The target was the ribosomal silencing factor RsfS from Gammaproteobacteria.

Target sequence: MNSEQLLELVTTALEDIKAQNIRTIDVRGKTTLADYMVIASGTSGRHVQSAAESVALEAKKAGIQPLGVEGQESQEWVLVDLNDVIVHVMLPETRDFYNLEKLWLAEEAADTEKAAPEDPSLERVRRLRG

Starting nanobody, numbered sequentially along the chain: QVQLQESGGGLVQAGGSLRLSCAASERDAMILAMGWFRQAPGREREFLAQIKWFEDSTYYAESVKDRTTISRDNAKNTVYLEMNNLNADDTGIYFCAALAIVRGGKVKLGVYWGQGTQVTVSS

Structure prediction before any mutation:
């Protein structure tokens, strides 16, 4: 399966489960990690999780084993790595917060030491990482 | 992995401008956004600006937005910070940061930092 076919499989799975605001970003020539990045929103945490699971399931049915799924427990931002296509499913607020002053600062605090402060931004980063 | 190298720091006269560069090199990683921060001695690291890597979206800290520009050149894998009308309060170490997905077994979202470049504003 080429990356164009995988992209269509992913977007179809997201449409079928009614994910919202589906965006495809062609990242060829901009990174070597993947060919496409797909971003979609879920209407609830359960919907975010279900949409990511649907993408992973449909890829497996087509013979594409996901390289990884990050953030399944968070229900706010789930990432599905299909090698050539990387899929993000997020709550709308999390997608806005991806615009990212507090996330940067929370991750820095976690990165510099293990006794991380109880910063709300740090808790969001922890949930996103699983 | 993501490695970041800042350049362009040094001594600058008050009222002058700075232009910093940060070159990224990544392996098994995808940069989603880059940002600039600074730290004066004895103070916490301060956010200045960020830019999304694949979209036309920038965001600036309120304290510097009127005199600061972040830009990127994806072909050179480089982010820039320009800041005008400098004063002594702008003295500090300026850090480049990347928000990236890294594949090193399991895929992870993380923040990666450069070593920083010193900017000193003289009166």
């Amino acid at each position: 399966m080429n990356s164009e076919q995988l992209l269509e499989l992913v977007t179809t799975a997201l449409e079928d489960i009614k994910a919202q605001n589906i965006r495809t970003i062609d990242v060829r020539g901009k990174t070597t990690l993947a060919d496409y990045m797909v971003i979609a929103s879920g209407t609830s945490g359960r919907h975010v999780q279900s949409a990511a699971e649907s993408v992973a399931l449909e890829a497996k049915k087509a013979g594409i084993q996901p390289l990884g799924v990050e953030g399944q427990e968070s229900q706010e931002w789930v990432l599905v790595d299909l090698n050539d296509v990387i899929v993000h499913v997020m709550l709308p607020e999390t997608r806005d917060f991806y615009n990212l002053e507090k996330l940067w600062l929370a991750e820095e605090a976690a990165d510099t030491e293990k006794a991380a402060p109880e910063d709300p931004s740090l808790e969001r980063v922890r949930r996103l990482r699983g | 992995q993501v490695q970041l190298q800042e350049s362009g720091g040094g001594l600058v006269q008050a009222g002058g401008s700075l232009r910093l560069s940060c070159a990224a090199s990544e392996r098994d990683a995808m940069i989603l956004a880059m940002g600039w921060f600074r730290q004066a001695p004895g103070r916490e690291r301060e956010f200045l600006a960020q830019i999304k890597w694949f979209e036309d979206s920038t965001y600036y800290a309120e304290s510097v937005k009127d005199r600061t520009t972040i830009s990127r050149d994806n072909a050179k894998n480089t982010v820039y910070l320009e800041m005008n009308n400098l004063n002594a309060d702008d003295t500090g170490i300026y850090f480049c940061a990347a928000l990236a997905i890294v594949r090193g077994g399991k895929v992870k979202l993380g923040v990666y930092w450069g070593q920083g470049t010193q900017v000193t504003v003289s009166s």

Binding was never measured, and all structures and effects described here were computed predictions.

The first mutant, E55Y, replaced a CDR2 glutamate that formed a salt bridge with target R23. Modeling suggested that the binder lost affinity, so the starting design remained the baseline. The mutant could not be placed reliably on the target, perhaps because tyrosine lacked the charge to pair with R23.

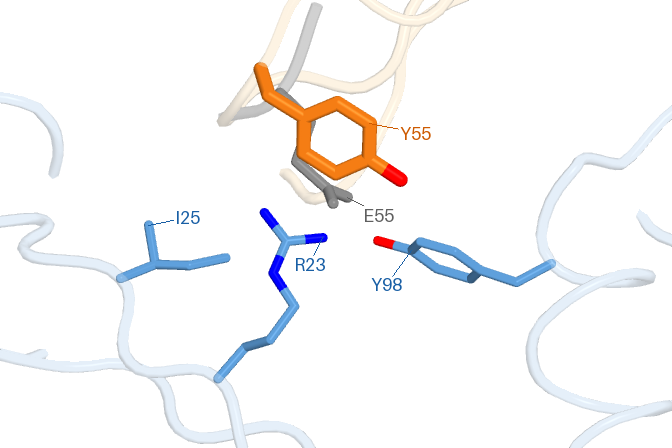
E55Y overlaid on the baseline pose near target R23, I25 and Y98, with the old side chain gray, the new one orange and target residues blue. Each close-up shows one of several predicted models, with close polar atoms joined by dashes; some don't hold up in repeat predictions, and the text doesn't count them.

K108R changed a CDR3 lysine that only grazed target E70. Set against the baseline, its predicted binding was indistinguishable, and it was not kept. The arginine merely brushed target E118 and G130, so neither side chain seemed to contribute much in this setting.

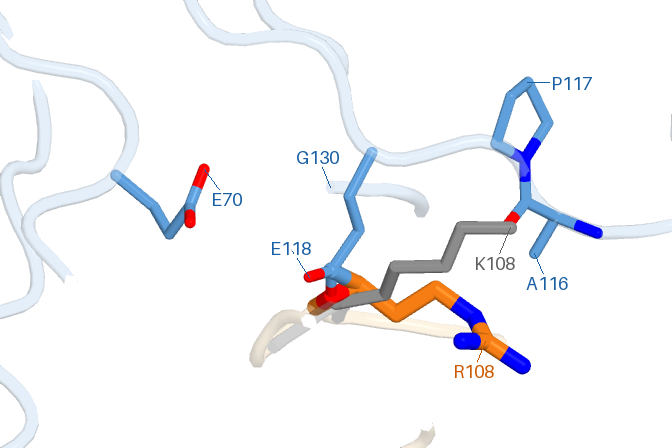
K108R with target E70, E118 and G130.

L109K replaced a CDR3 leucine that rested against target W77. This mutant was predicted to bind more strongly and became the baseline. The lysine kept the W77 contact, hydrogen-bonded to that residue's backbone and formed a salt bridge with target E70, while binder L32 reached target H88. Lysine probably suited the site because its hydrocarbon stem could lie against the ring while its charged tip met the acid.

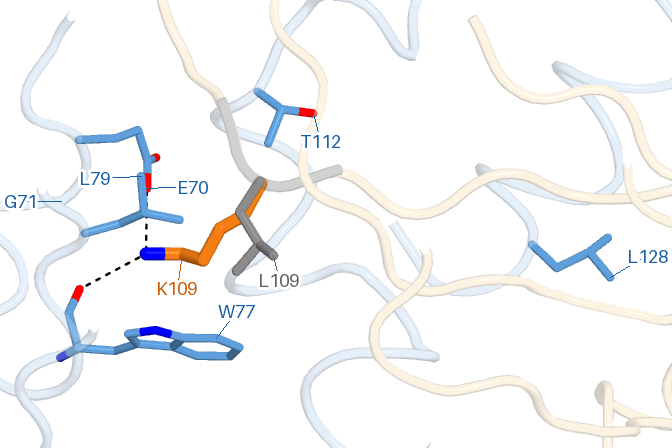
L109K with target E70, W77 and L79.

Q50Y/I101F/G110H altered CDR2 and CDR3 together. Q50 had touched target L100 and hydrogen-bonded to W104, I101 had packed against target L79 and H88, and G110 had no consistent partner. Predicted binding strength seemed level with the baseline, which stayed in place. In a shifted pose, Y50 met target F97 and L100, F101 lay among target L33, L79, D81 and I86, and H110 made little contact. Binder M30 and V107 each lost a hydrophobic partner, so gains and losses may have canceled.

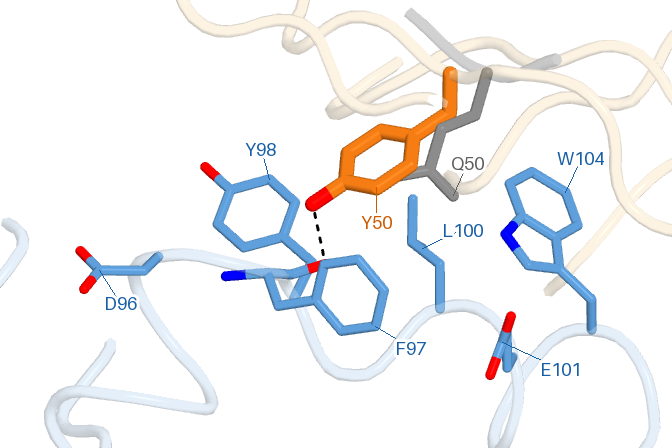
Q50Y with target F97, L100 and W104.

A29T changed a CDR1 alanine in faint contact with target T31 and L33. Its modeled effect on binding was neutral, and it was set aside. T29 hydrogen-bonded to target T31 through its backbone, which required no particular side chain. Binder F95 also picked up target L128, with no apparent benefit.

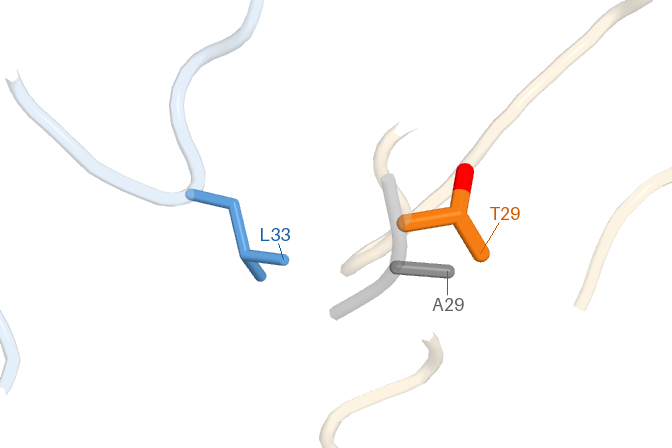
A29T beside target L33.

L99M/R103K/K109D lay entirely in CDR3. L99 had packed against target W77 and W104, and K109 had engaged target E70 and W77. R103 had formed a salt bridge with target D81, touched L33 and L67, and hydrogen-bonded to the L33 and N83 backbones. The combination rendered the binder far less potent in the prediction and was discarded. The pose moved, with M99 settling against target F97, Y98, L100 and L103. K103 preserved the salt bridge and backbone bonds, but D109 lost both partners. Repulsion from target E70 was a plausible cause, although no mutation was isolated.

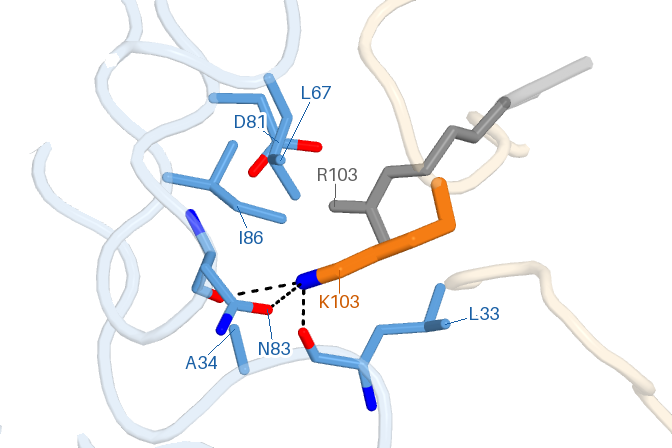
R103K with target L33, L67, D81 and N83.

A33P/K52G/A98S touched all three CDRs. A33 had lightly contacted target L100 and W104, and A98 had brushed W104. K52 had lain against target Y98 and hydrogen-bonded to the R95 backbone. Modeling suggested a large loss of affinity, and the baseline was unchanged. No dependable pose emerged. Removing the lysine or constraining the backbone with proline could have been responsible, but the effects could not be separated.

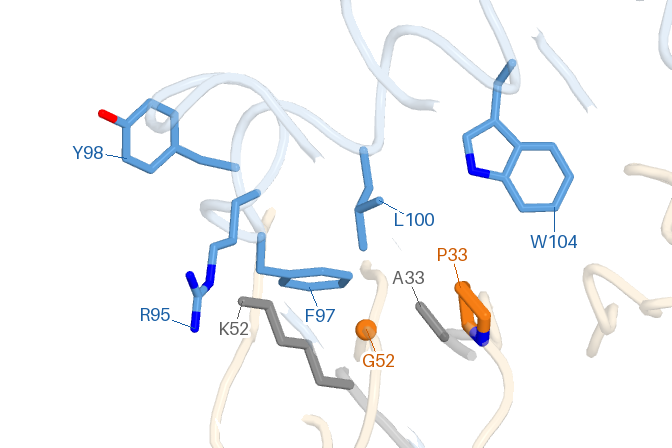
A33P and K52G with target R95, Y98, L100 and W104.

A33K put a long, charged side chain in place of the same alanine, at the fringe of target L100 and W104. Its predicted binding was inferior to the baseline, and it was dropped. K33 reached W104 and hydrogen-bonded to the L100 backbone, but binder F54 lost contact with target M37. Placing a charge in these hydrophobic surroundings may have cost more than the new contacts returned.

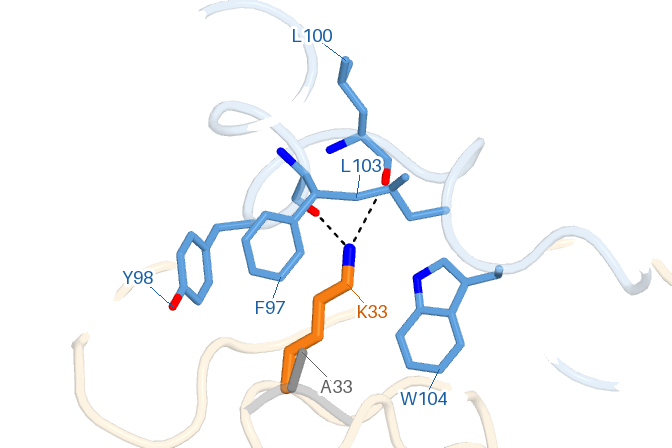
A33K with target Y98, L100 and W104.

F54Q replaced a CDR2 phenylalanine nestled among target I25, V27, K30 and M37. The mutant was predicted to bind far less strongly and was not retained. Glutamine found no lasting partner, and as the pose shifted, binder L32 and I101 came away from target H88 and L79, respectively. The ring had probably anchored the binder on a largely hydrophobic patch.

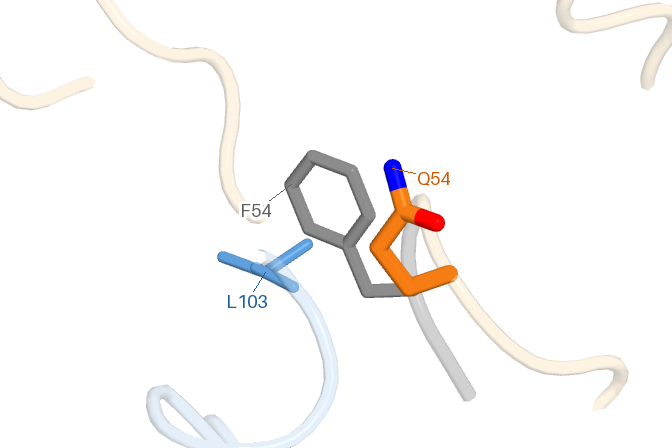
F54Q near target L103, with the baseline binder overlaid on the mutant pose.

F54R exchanged the same ring, on the patch around target I25 and M37, for arginine. Modeled binding strength was far lower than for the baseline, so F54 stayed. The binder repositioned, leaving R54 against target L103 and breaking contacts made by binder L32, F47 and R103. Together with F54Q, this suggested that a long polar side chain, charged or not, could not stand in for the ring.

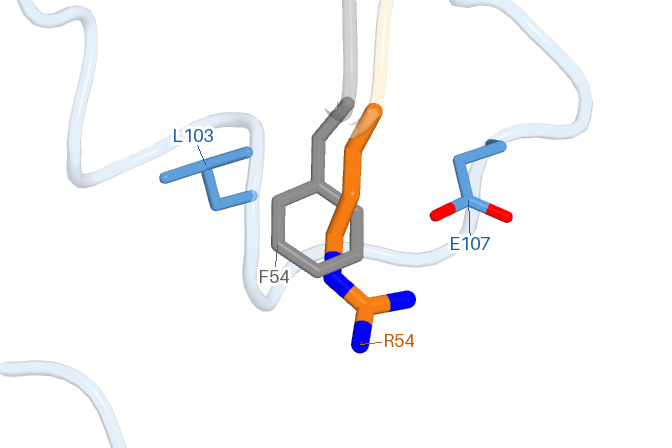
F54R near target L103 and E107, with the baseline binder overlaid on the mutant pose.

V107T changed a CDR3 valine that packed against target G68, L79 and D81. Its predicted effect on binding was favorable, and it joined L109K in the baseline. The threonine gave up G68 and L79 but hydrogen-bonded to D81, and the adjusted pose brought binder I101 against target I86. A hydroxyl probably suited the neighboring carboxylate better than a methyl group had, with little change in size.

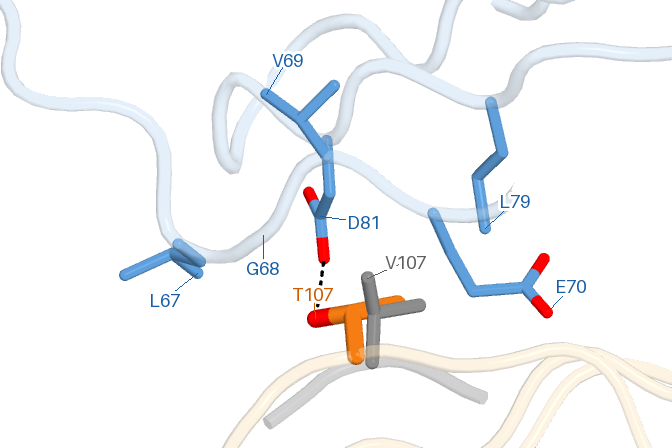
V107T with target G68, L79 and D81.

A33V enlarged the CDR1 alanine, which by then rested on target Y98. It rendered the binder neither more nor less potent in the model and was not adopted. Valine contacted target F97 and W104 instead, and binder Y59 reached target L100. The site appeared to tolerate a small hydrophobic residue better than lysine, without rewarding the extra bulk.

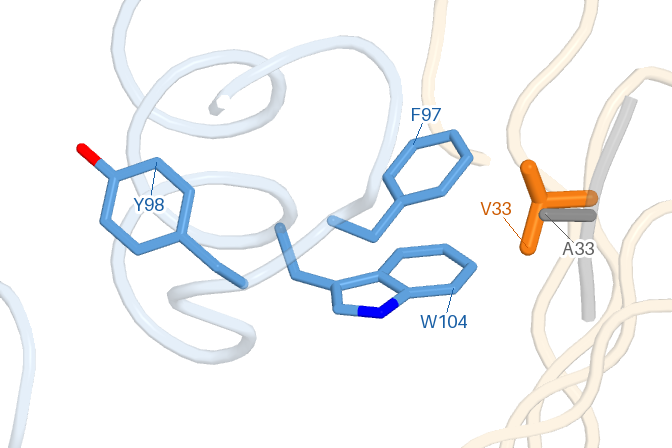
A33V with target F97, Y98 and W104.

L99D replaced the CDR3 leucine lying against target W77 and W104. Modeling suggested that the binder lost affinity, and the leucine was kept. In an altered pose, the aspartate touched only target L100, and binder K109 lost its salt bridge to target E70. A short, charged side chain was probably a poor match for the tryptophan rings.

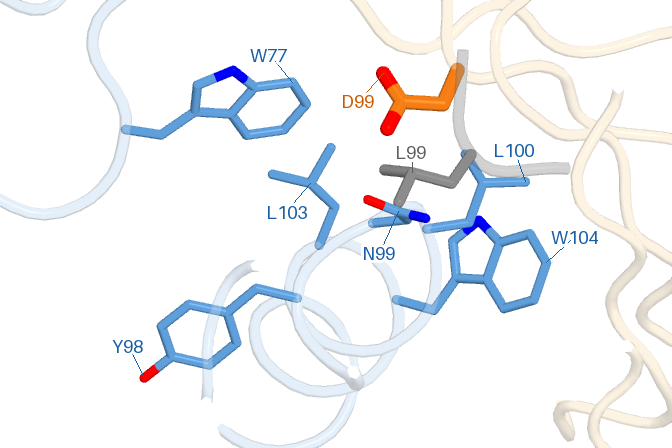
L99D with target W77, L100 and W104.

K109E reversed the charge of the lysine that paired with target E70 and leaned on W77. Compared with the baseline, its predicted binding was inferior, and it was not carried forward. The pose changed, and although the glutamate contacted target W77 and L79 and made a backbone hydrogen bond with E70, the salt bridge was gone. This supported positive charge as the source of the L109K gain.

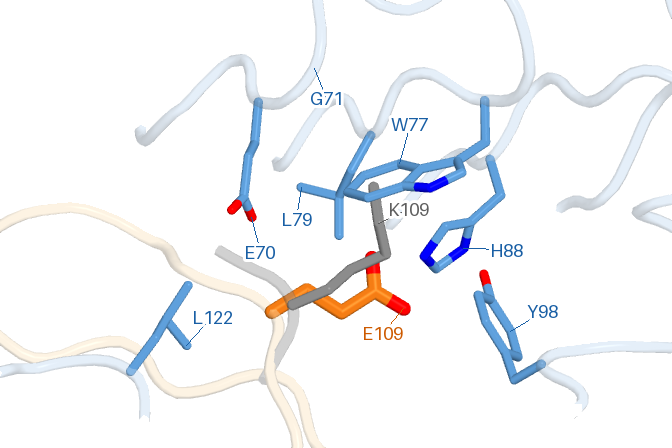
K109E with target E70, W77 and L79.

G35Y/I101V/K108R combined changes in CDR1 and CDR3. G35 had only skimmed target W104, I101 had packed against target L79, I86 and H88, and K108 had touched target E70. The mutant was predicted to bind more strongly and became the baseline. In a shifted pose, Y35 lay against target L100 and hydrogen-bonded to the Y98 backbone. V101 contacted target L33, L79 and I86, while R108 stayed against target E70 and added a salt bridge to E107. Binder F37 moved from target W104 to L100. Better coverage of that helical surface may have helped, but no single mutation could be credited, and K108R alone had been neutral in an earlier background.

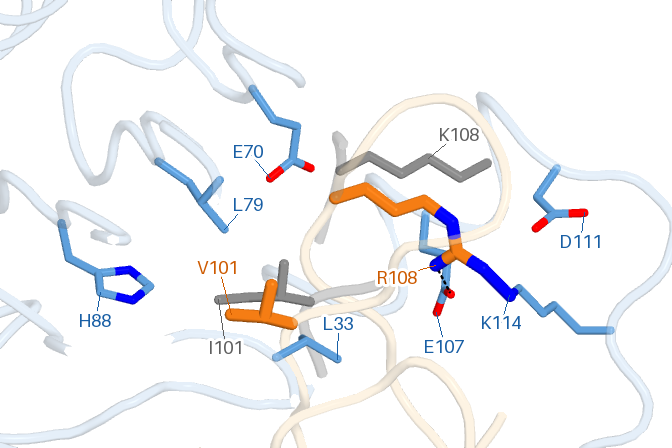
I101V and K108R with target L33, E70, L79 and E107.

The best design carried G35Y/I101V/V107T/K108R/L109K. It had a confidently modeled interface and was predicted to bind far better than the starting nanobody.

Final sequence: QVQLQESGGGLVQAGGSLRLSCAASERDAMILAMYWFRQAPGREREFLAQIKWFEDSTYYAESVKDRTTISRDNAKNTVYLEMNNLNADDTGIYFCAALAVVRGGKTRKGVYWGQGTQVTVSS

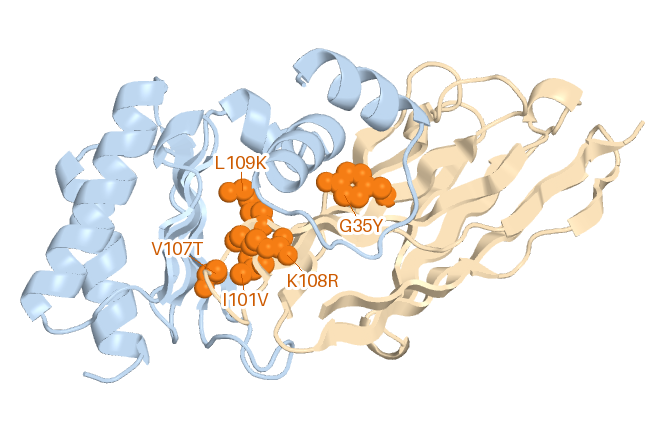
The final complex, with the target pale blue, the binder pale orange and the mutated side chains as orange spheres.

Overall, the predictions favored hydrophobic anchors flanked by well-matched polar groups. Binder position 54 wanted its phenylalanine on target I25, V27 and M37, and position 99 preferred leucine to aspartate near target W77. Position 109 favored a lysine spanning target W77 and E70, position 107 a small hydrogen-bond donor for target D81, and position 55 an acid facing target R23. Binder Y35, V101 and R108 were supported only as a set, while K52 and R103 held persistent contacts but were never tested alone. The changes to avoid were polar replacements at 54, acids at 99 or 109, lysine at 33 and tyrosine at 55.